Target, a bacterial plasmid stabilization protein: MTIIKDVYFMNRLYIILRYIARDKKSASKKFENELNQKIKALIDSPYKYRASYYFESNEYRDLIYHGYTIIYKVQSDKILVLDIFKWQEK

Starting antibody Fv, numbered sequentially along each chain: VH: EVQLVESGGGLVQPGRSLKLSCLASGSPISSLAMKWIRQAPGKGLEWVASILAGSDSTYYADTVKGRFTISRDNARNTLYLQMTSLRSEDTALYYCAAKKVIDRNVTLAFWGPGTVVTVSS VL: EIVLTQSPTTMAASPGEKVTLNCLASSSVSDITWYQQKSGASPKLWIYGTSKLASGVPNRFSGSGSGTSYSLAISSMEAEDVATYYCLHKDENYRYTFGAGTKLELK

This is the structural model for those sequences.
Amino acid sequence: MTIIKDVYFMNRLYIILRYIARDKKSASKKFENELNQKIKALIDSPYKYRASYYFESNEYRDLIYHGYTIIYKVQSDKILVLDIFKWQEK
Amino acid sequence: EVQLVESGGGLVQPGRSLKLSCLASGSPISSLAMKWIRQAPGKGLEWVASILAGSDSTYYADTVKGRFTISRDNARNTLYLQMTSLRSEDTALYYCAAKKVIDRNVTLAFWGPGTVVTVSS
Amino acid sequence: EIVLTQSPTTMAASPGEKVTLNCLASSSVSDITWYQQKSGASPKLWIYGTSKLASGVPNRFSGSGSGTSYSLAISSMEAEDVATYYCLHKDENYRYTFGAGTKLELK
Repeated sequence: MTIIKDVYFMNRLYIILRYIARDKKSASKKFENELNQKIKALIDSPYKYRASYYFESNEYRDLIYHGYTIIYKVQSDKILVLDIFKWQEK
Repeated sequence: EVQLVESGGGLVQPGRSLKLSCLASGSPISSLAMKWIRQAPGKGLEWVASILAGSDSTYYADTVKGRFTISRDNARNTLYLQMTSLRSEDTALYYCAAKKVIDRNVTLAFWGPGTVVTVSS
Repeated sequence: EIVLTQSPTTMAASPGEKVTLNCLASSSVSDITWYQQKSGASPKLWIYGTSKLASGVPNRFSGSGSGTSYSLAISSMEAEDVATYYCLHKDENYRYTFGAGTKLELK
């Protein structure tokens, strides 16, 4: 099972990392490293995080990290990391 | 096009059971997030139950929890609502409604015409 | 638990009038959906994502709002707009909460 990061996710992650780096570059690098570790760990536990609020499907999952939502899709042979965004106020 | 048709409604006495069906066409129900919504005569819409696509994860309104069971049969492309211990306040038109899983930001876009359940002595 | 309060309960408008229907949430929500239901018919998805028109919805309709206050507006009332309109909120447990509806009538 492999992890594939969609270009949309990567572009939005880049914007987030740049935003954090304006405040403190070490925090941005820590954010990126910890997030990559959590994403890599999905190979061992694909259904660890809740079914997606947005898709209402067991195949789509929401990983929550520091107030950000990472949407990923579980497929038989791969995990597609689709998007990252900040959770909207209820 | 996704089309939904409910059936199985009728007149039943309090305390009895009834099973509703919703036949889907135009899309596999495995690709739909589906719900039962009801509307009492002259009243508004009330959510009853949800089932996630791709699993048997189910969610219920407090008013029906423990009495109603939502389920589906992918091979028959049919959603079910098993209702037990029926009460007069369960009297309503029951709608089957759905969204396509792939439509991330859209809510229930497809609705059946509904099936009437009357719970009366 | 979120409660949606729709106002007014009933509204009448003449053809060409501007109409505004309100939906007030008991606490802040990120998004409101609107349904149109004509007498004897199933509900139709009308506005989703607070402001996006569903397929086939005339451009005279608009949705807006944030936080606790949301609205559906019709820039120029037409006879075909006679219906009951429901607002909807979805929570994290896939629970759907509907407002009680606003019945829009032709004056």

Nothing here is measured in a lab: every structure and every effect on binding is a computer prediction.

## Design 1

What happens to binding with VH R104Q/VL S28R? It is predicted to fall below that of the starting design, which remains our reference.

VH Arg104, in CDR-H3, forms a salt bridge with target Asp83 and lies against Tyr54, Phe55 and Ile71. Neutral glutamine keeps only the two aromatic contacts. VL position 28 has no lasting contact before or after, so the lost charge pair is the likelier cause.

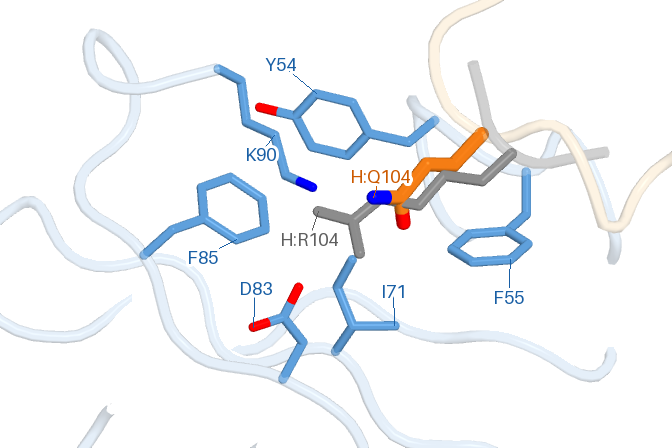
VH R104Q near target Tyr54, Phe55, Ile71 and Asp83, with the old side chain gray, the new one orange and target residues blue. The close-ups each come from a single predicted structure, whose polar contacts are dashed; only those that persist from model to model count as bonds in the text.

## Design 2

Does VH A53Y disrupt association with the target? Yes, the modelled association weakens, and the reference stands.

VH Ala53, in CDR-H2, touches target Ser57 and makes backbone-to-backbone hydrogen bonds with Glu56 and Asn58. Tyrosine yields no reliable pose. Backbones this close may leave too little room for a ring.

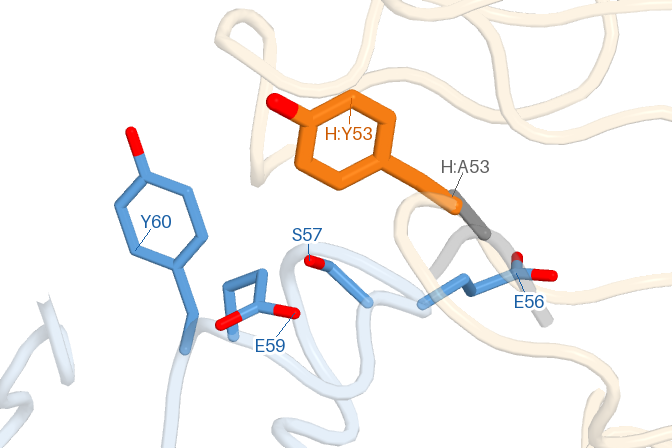
VH A53Y beside target Glu56, Ser57, Glu59 and Tyr60.

## Design 3

Is it true that VL S30E/K90F changes binding very little? No, predicted binding deteriorates, and both mutations are dropped.

VL Lys90, in CDR-L3, hydrogen-bonds to target Tyr53, rests against it and forms a salt bridge with Glu56. VL Ser30 only grazes the target's own Lys90. The new pose is uncertain, but phenylalanine cannot supply the charge, a plausible cause that this pair does not isolate.

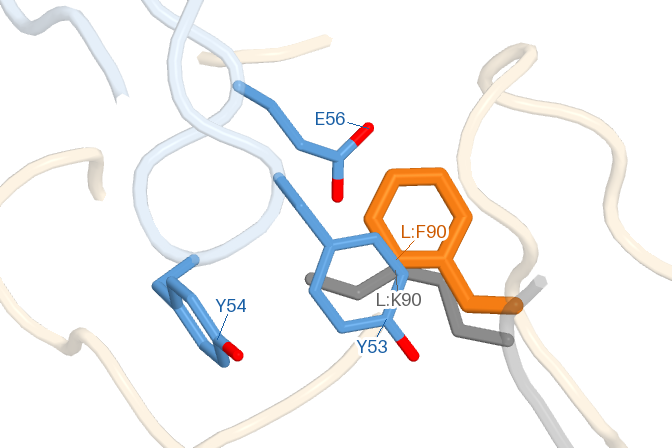
VL K90F with target Tyr53, Tyr54 and Glu56.

## Design 4

Should VH A33F bind worse than the reference? Yes, it is expected to bind far worse and is discarded.

VH Ala33, in CDR-H1, sits against target Glu56. With phenylalanine, the complex cannot be placed with confidence. The ring probably crowds the space where the glutamate meets its lysine partners.

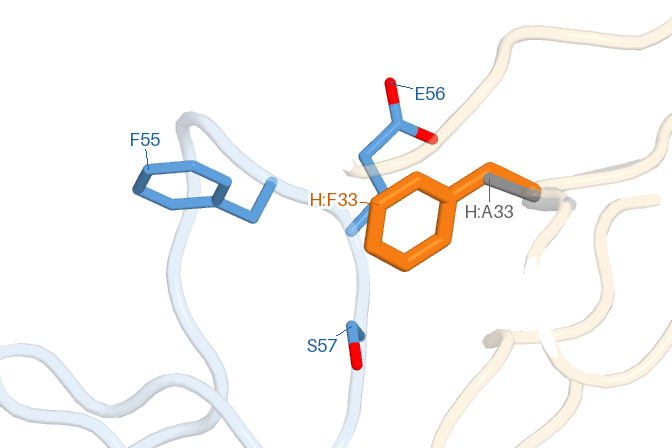
VH A33F, laid onto the earlier pose, with target Phe55, Glu56 and Ser57.

## Design 5

Is VH G54R/VL Y94R bad news for binding? Yes, computed binding suffers, so the reference stays.

VH Gly54 brushes target Asn58, while VL Tyr94 hydrogen-bonds to the backbone of Ala51 and leans on Glu56. No dependable pose emerges, and either arginine could be responsible. Adding positive charge near an acidic residue does not guarantee a gain.

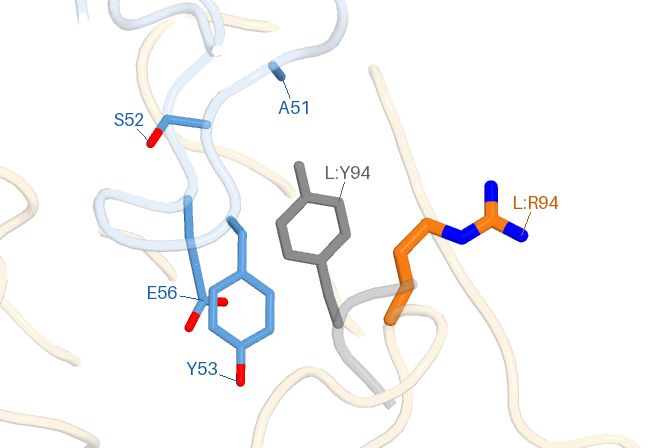
VL Y94R, laid onto the earlier pose, with target Ala51, Ser52, Tyr53 and Glu56.

## Design 6

Is VH V101T a gain, a loss or neutral? It is predicted to be about neutral and is not adopted.

VH Val101 nestles against target Phe55, Ser57 and Tyr60. Threonine, similar in shape but polar, retains only Ser57. Meanwhile, VH Lys99 picks up target Phe55 and VL Ser30 reaches Trp87, which may compensate.

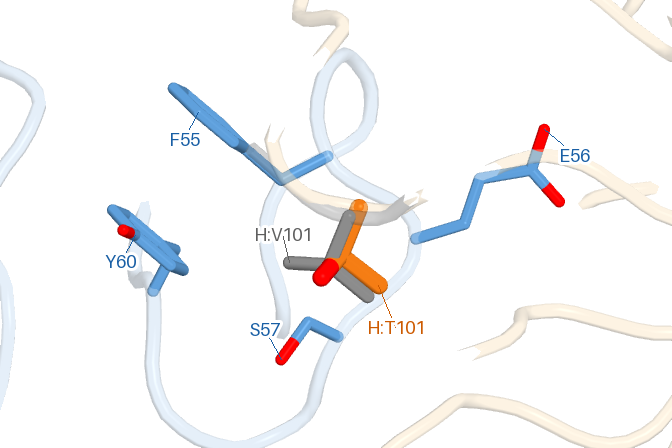
VH V101T among target Phe55, Glu56, Ser57 and Tyr60.

## Design 7

What does VL E92Y/Y96F do to binding? Predicted binding increases, and this design becomes the reference.

VL Glu92 hardly meets target Arg50 and Tyr53. Tyrosine lies against Tyr53 and hydrogen-bonds through its backbone to Arg50. Removing the VL Tyr96 hydroxyl costs a hydrogen bond to target Glu56. The new aromatic packing may outweigh that loss, though neither mutation is tested alone.

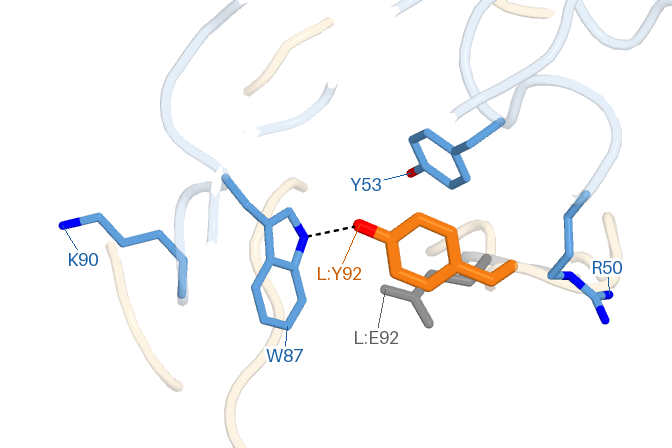
VL E92Y with target Arg50, Tyr53, Trp87 and Lys90.

## Design 8

Does VH A53N/VL S30N disrupt association? No, it promotes association in the model, and both mutations carry forward.

VH Asn53 preserves alanine's backbone bonds and adds a hydrogen bond to target Ser57. VL Asn30 goes beyond serine's glancing contacts, settling against target Trp87 and making a backbone hydrogen bond to target Lys90. VH Leu52 also gains target Ser57 and Asn58, while VH Ala33 loses Glu56. Modest polar side chains seem to suit these loop surfaces, but either asparagine could drive the gain.

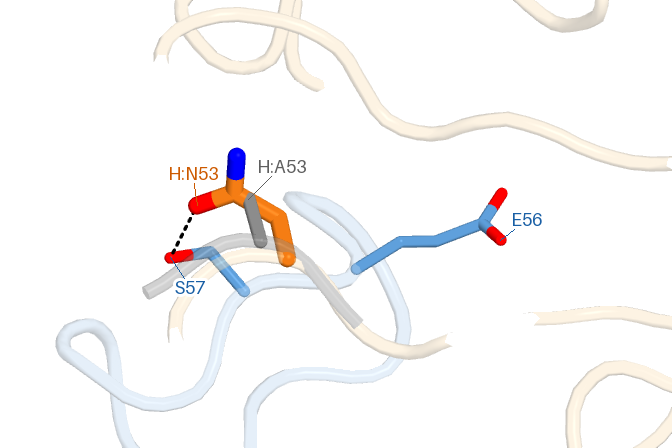
VH A53N beside target Glu56 and Ser57.

## Design 9

Does VH V101F/VL N93I leave binding nearly unchanged? No, predicted binding deteriorates sharply, and the reference holds.

VH Val101 fits against target Phe55, Ser57 and Tyr60, and VL Asn93 hydrogen-bonds to Arg50. The variant has no trustworthy pose. Phenylalanine may overfill a site that accepts threonine, and isoleucine's side chain cannot hydrogen-bond, but the effects are not separated.

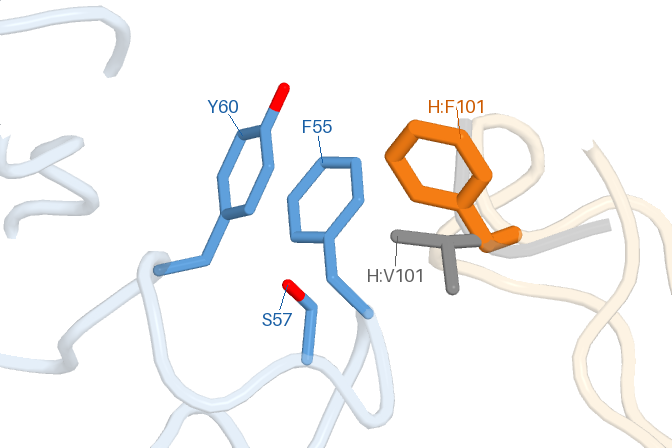
VH V101F with target Phe55, Ser57 and Tyr60.

## Design 10

Should VL K90T/Y92V bind worse than the reference? Yes, far worse by prediction, so neither mutation is kept.

Threonine at VL 90 still touches target Tyr53 and keeps its own backbone hydrogen bond, but loses lysine's bond to the Tyr53 backbone and its salt bridge with Glu56. Valine at VL 92 touches Arg50 without tyrosine's hydrogen bond or Tyr53 packing. Both side chains appear too short to do their predecessors' work.

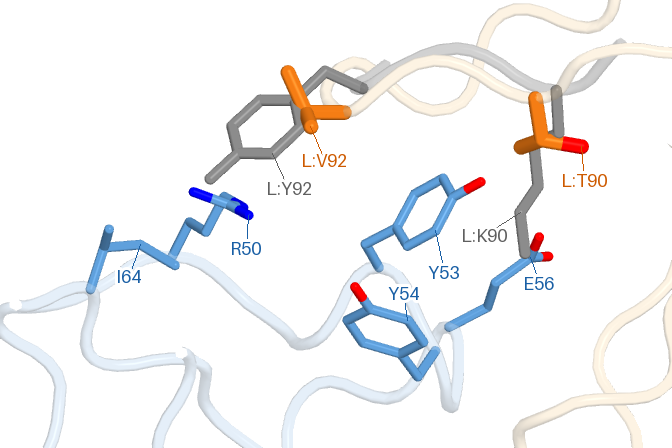
VL K90T/Y92V with target Arg50, Tyr53, Tyr54, Glu56 and Ile64.

## Design 11

Is VL Y94L bad news for binding? No, computed binding rises, making this the new reference.

Leucine gives up tyrosine's hydrogen bond to the target Ala51 backbone, keeps Glu56 and adds packing against Tyr53. VH Lys99 gains contact with target Glu56 and a bond to the Phe55 backbone, and VH Thr107 now hydrogen-bonds to Glu56. VH Leu52 and Asn53 lose their Glu56 contacts, and VH Arg104 is no longer near the like-charged target Arg12. The smaller hydrophobic side chain may let the target loop settle against CDR-H3.

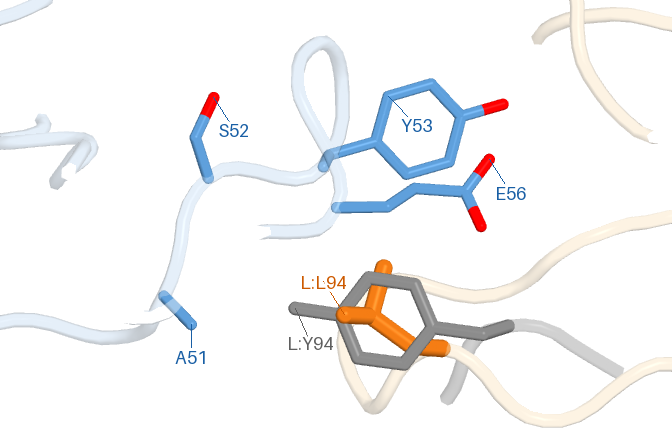
VL Y94L with target Ala51, Ser52, Tyr53 and Glu56.

## Design 12

Does VH G54P count as a gain, a loss or neutral? It is a predicted loss and is set aside.

Where glycine skims target Asn58, proline makes a backbone hydrogen bond to it and touches both Asn58 and Glu59. Nearby, VH Leu52 trades target Ala51 and Ser57 for Glu56, and VH Asn53 now bonds to target Ser57 through its backbone instead. These contacts do not clearly explain the loss; CDR-H2 may need glycine's flexibility.

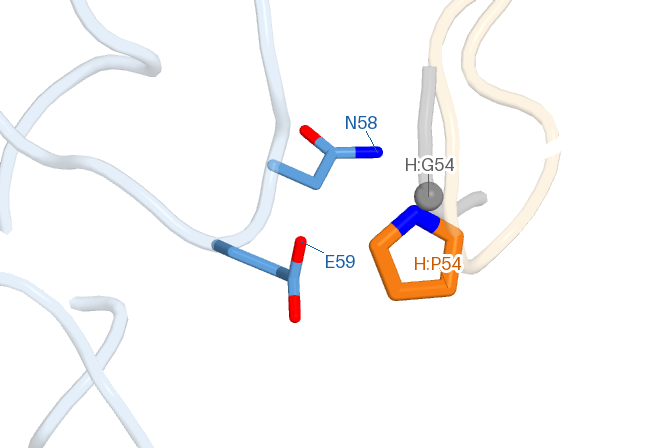
VH G54P beside target Asn58 and Glu59.

## Design 13

How does binding respond to VH G54F/VL L94K? It is predicted to drop steeply, leaving the reference in place.

The pose is too uncertain to assign new contacts. Phenylalanine adds bulk where VH Gly54 skirts target Asn58, and lysine puts a charge where VL Leu94 meets Tyr53 and Glu56. As in design 5, either position could be at fault.

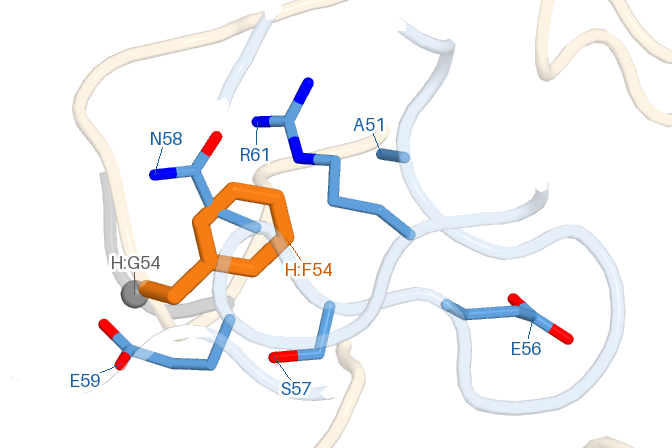
VH G54F, laid onto the earlier pose, with target Ala51, Glu56, Ser57, Asn58, Glu59 and Arg61.

## Design 14

Does VL N93S disrupt association? No, modelled association is about the same, and the reference is unchanged.

In this reference, VL Asn93 only brushes target Arg50, and serine makes no lasting contact. There is apparently little to lose here, which hints that VH V101F is the costlier part of design 9.

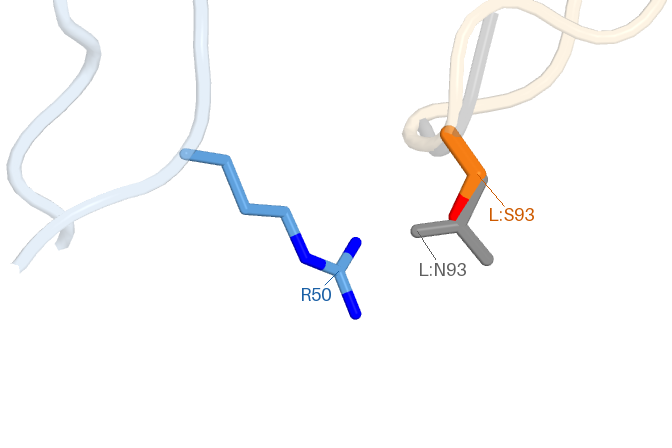
VL N93S near target Arg50.

## Design 15

Is it true that VL D91M changes binding very little? True, according to the prediction, and it is not carried forward.

Aspartate and methionine both just graze target Tyr53. VL Tyr92 gains packing and a hydrogen bond with target Asp62, while VL Leu94 loses Tyr53. These shifts may cancel, and the charge at VL 91 seems unimportant.

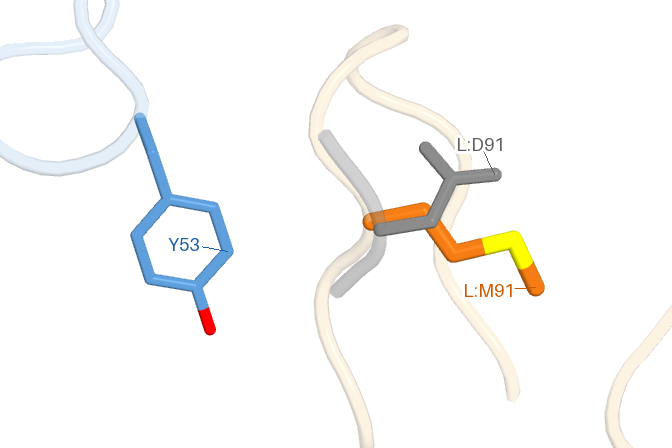
VL D91M near target Tyr53.

## Design 16

Should VH L52F bind worse than the reference? Yes, it is expected to bind much worse and is dropped.

VH Leu52 rests on target Ala51, Ser57 and Asn58, whereas phenylalanine touches Glu56 and Ser57. VH Asn53 loses its packing on target Ser57, VH Lys99 its bond to the Tyr54 backbone, and VL Leu94 its contact with Glu56. The rigid ring probably displaces the target loop, disturbing both antibody chains.

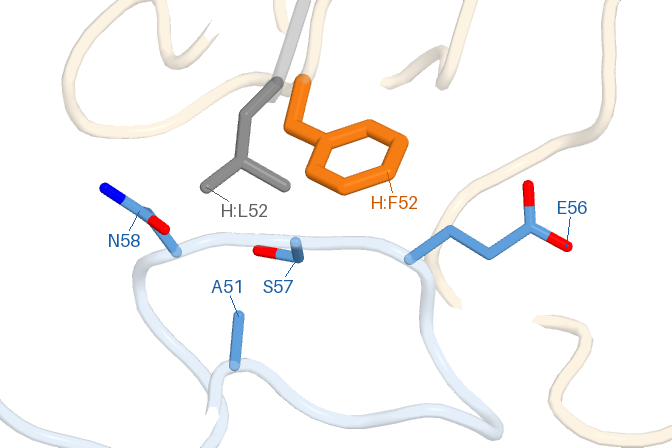
VH L52F with target Ala51, Glu56, Ser57 and Asn58.

## What the predictions favor

Design 11 is the best overall, combining VH A53N with VL S30N/E92Y/Y94L/Y96F. It has a confidently modelled interface and is predicted to bind far better than the start.

Its sequence: VH: EVQLVESGGGLVQPGRSLKLSCLASGSPISSLAMKWIRQAPGKGLEWVASILNGSDSTYYADTVKGRFTISRDNARNTLYLQMTSLRSEDTALYYCAAKKVIDRNVTLAFWGPGTVVTVSS VL: EIVLTQSPTTMAASPGEKVTLNCLASSSVNDITWYQQKSGASPKLWIYGTSKLASGVPNRFSGSGSGTSYSLAISSMEAEDVATYYCLHKDYNLRFTFGAGTKLELK

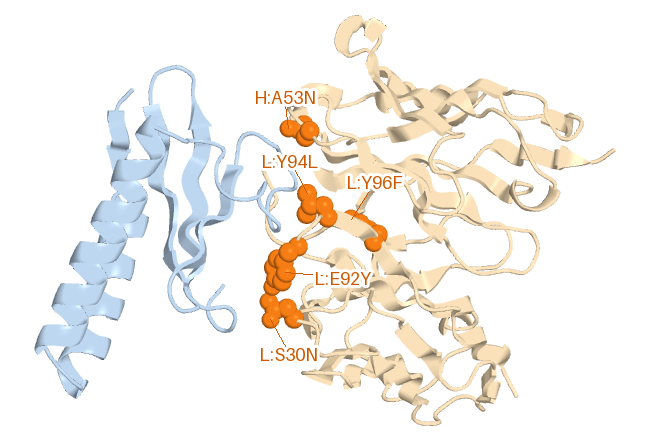
The final complex, with the target pale blue, the binder pale orange and side chains that differ from the start as orange spheres.

The interface centers on the target loop from Arg50 to Asn58. The predictions favor surrounding its Glu56 with positive charges and hydrogen-bond donors: VL Lys90 and VH Lys35 form salt bridges, supported by VH Lys99 and Thr107. A second charge pair joins VH Arg104 to target Asp83.

The target's aromatic residues favor well-fitted packing. Tyr53 takes tyrosine at VL 92 and leucine at VL 94, Trp87 meets VL Asn30 and Tyr92, and the Phe55 region accepts valine or threonine at VH 101. Along target Ser57 and Asn58, the preferred CDR-H2 has leucine at VH 52, a compact polar asparagine at 53 and glycine at 54.

The predictions argue against aromatic rings at VH 33, 52 and 53, and against proline at VH 54. On the weaker evidence of paired mutations, they also disfavor bulk at VH 54 and 101, positive charge at VL 94, and replacing VL Lys90 or VH Arg104.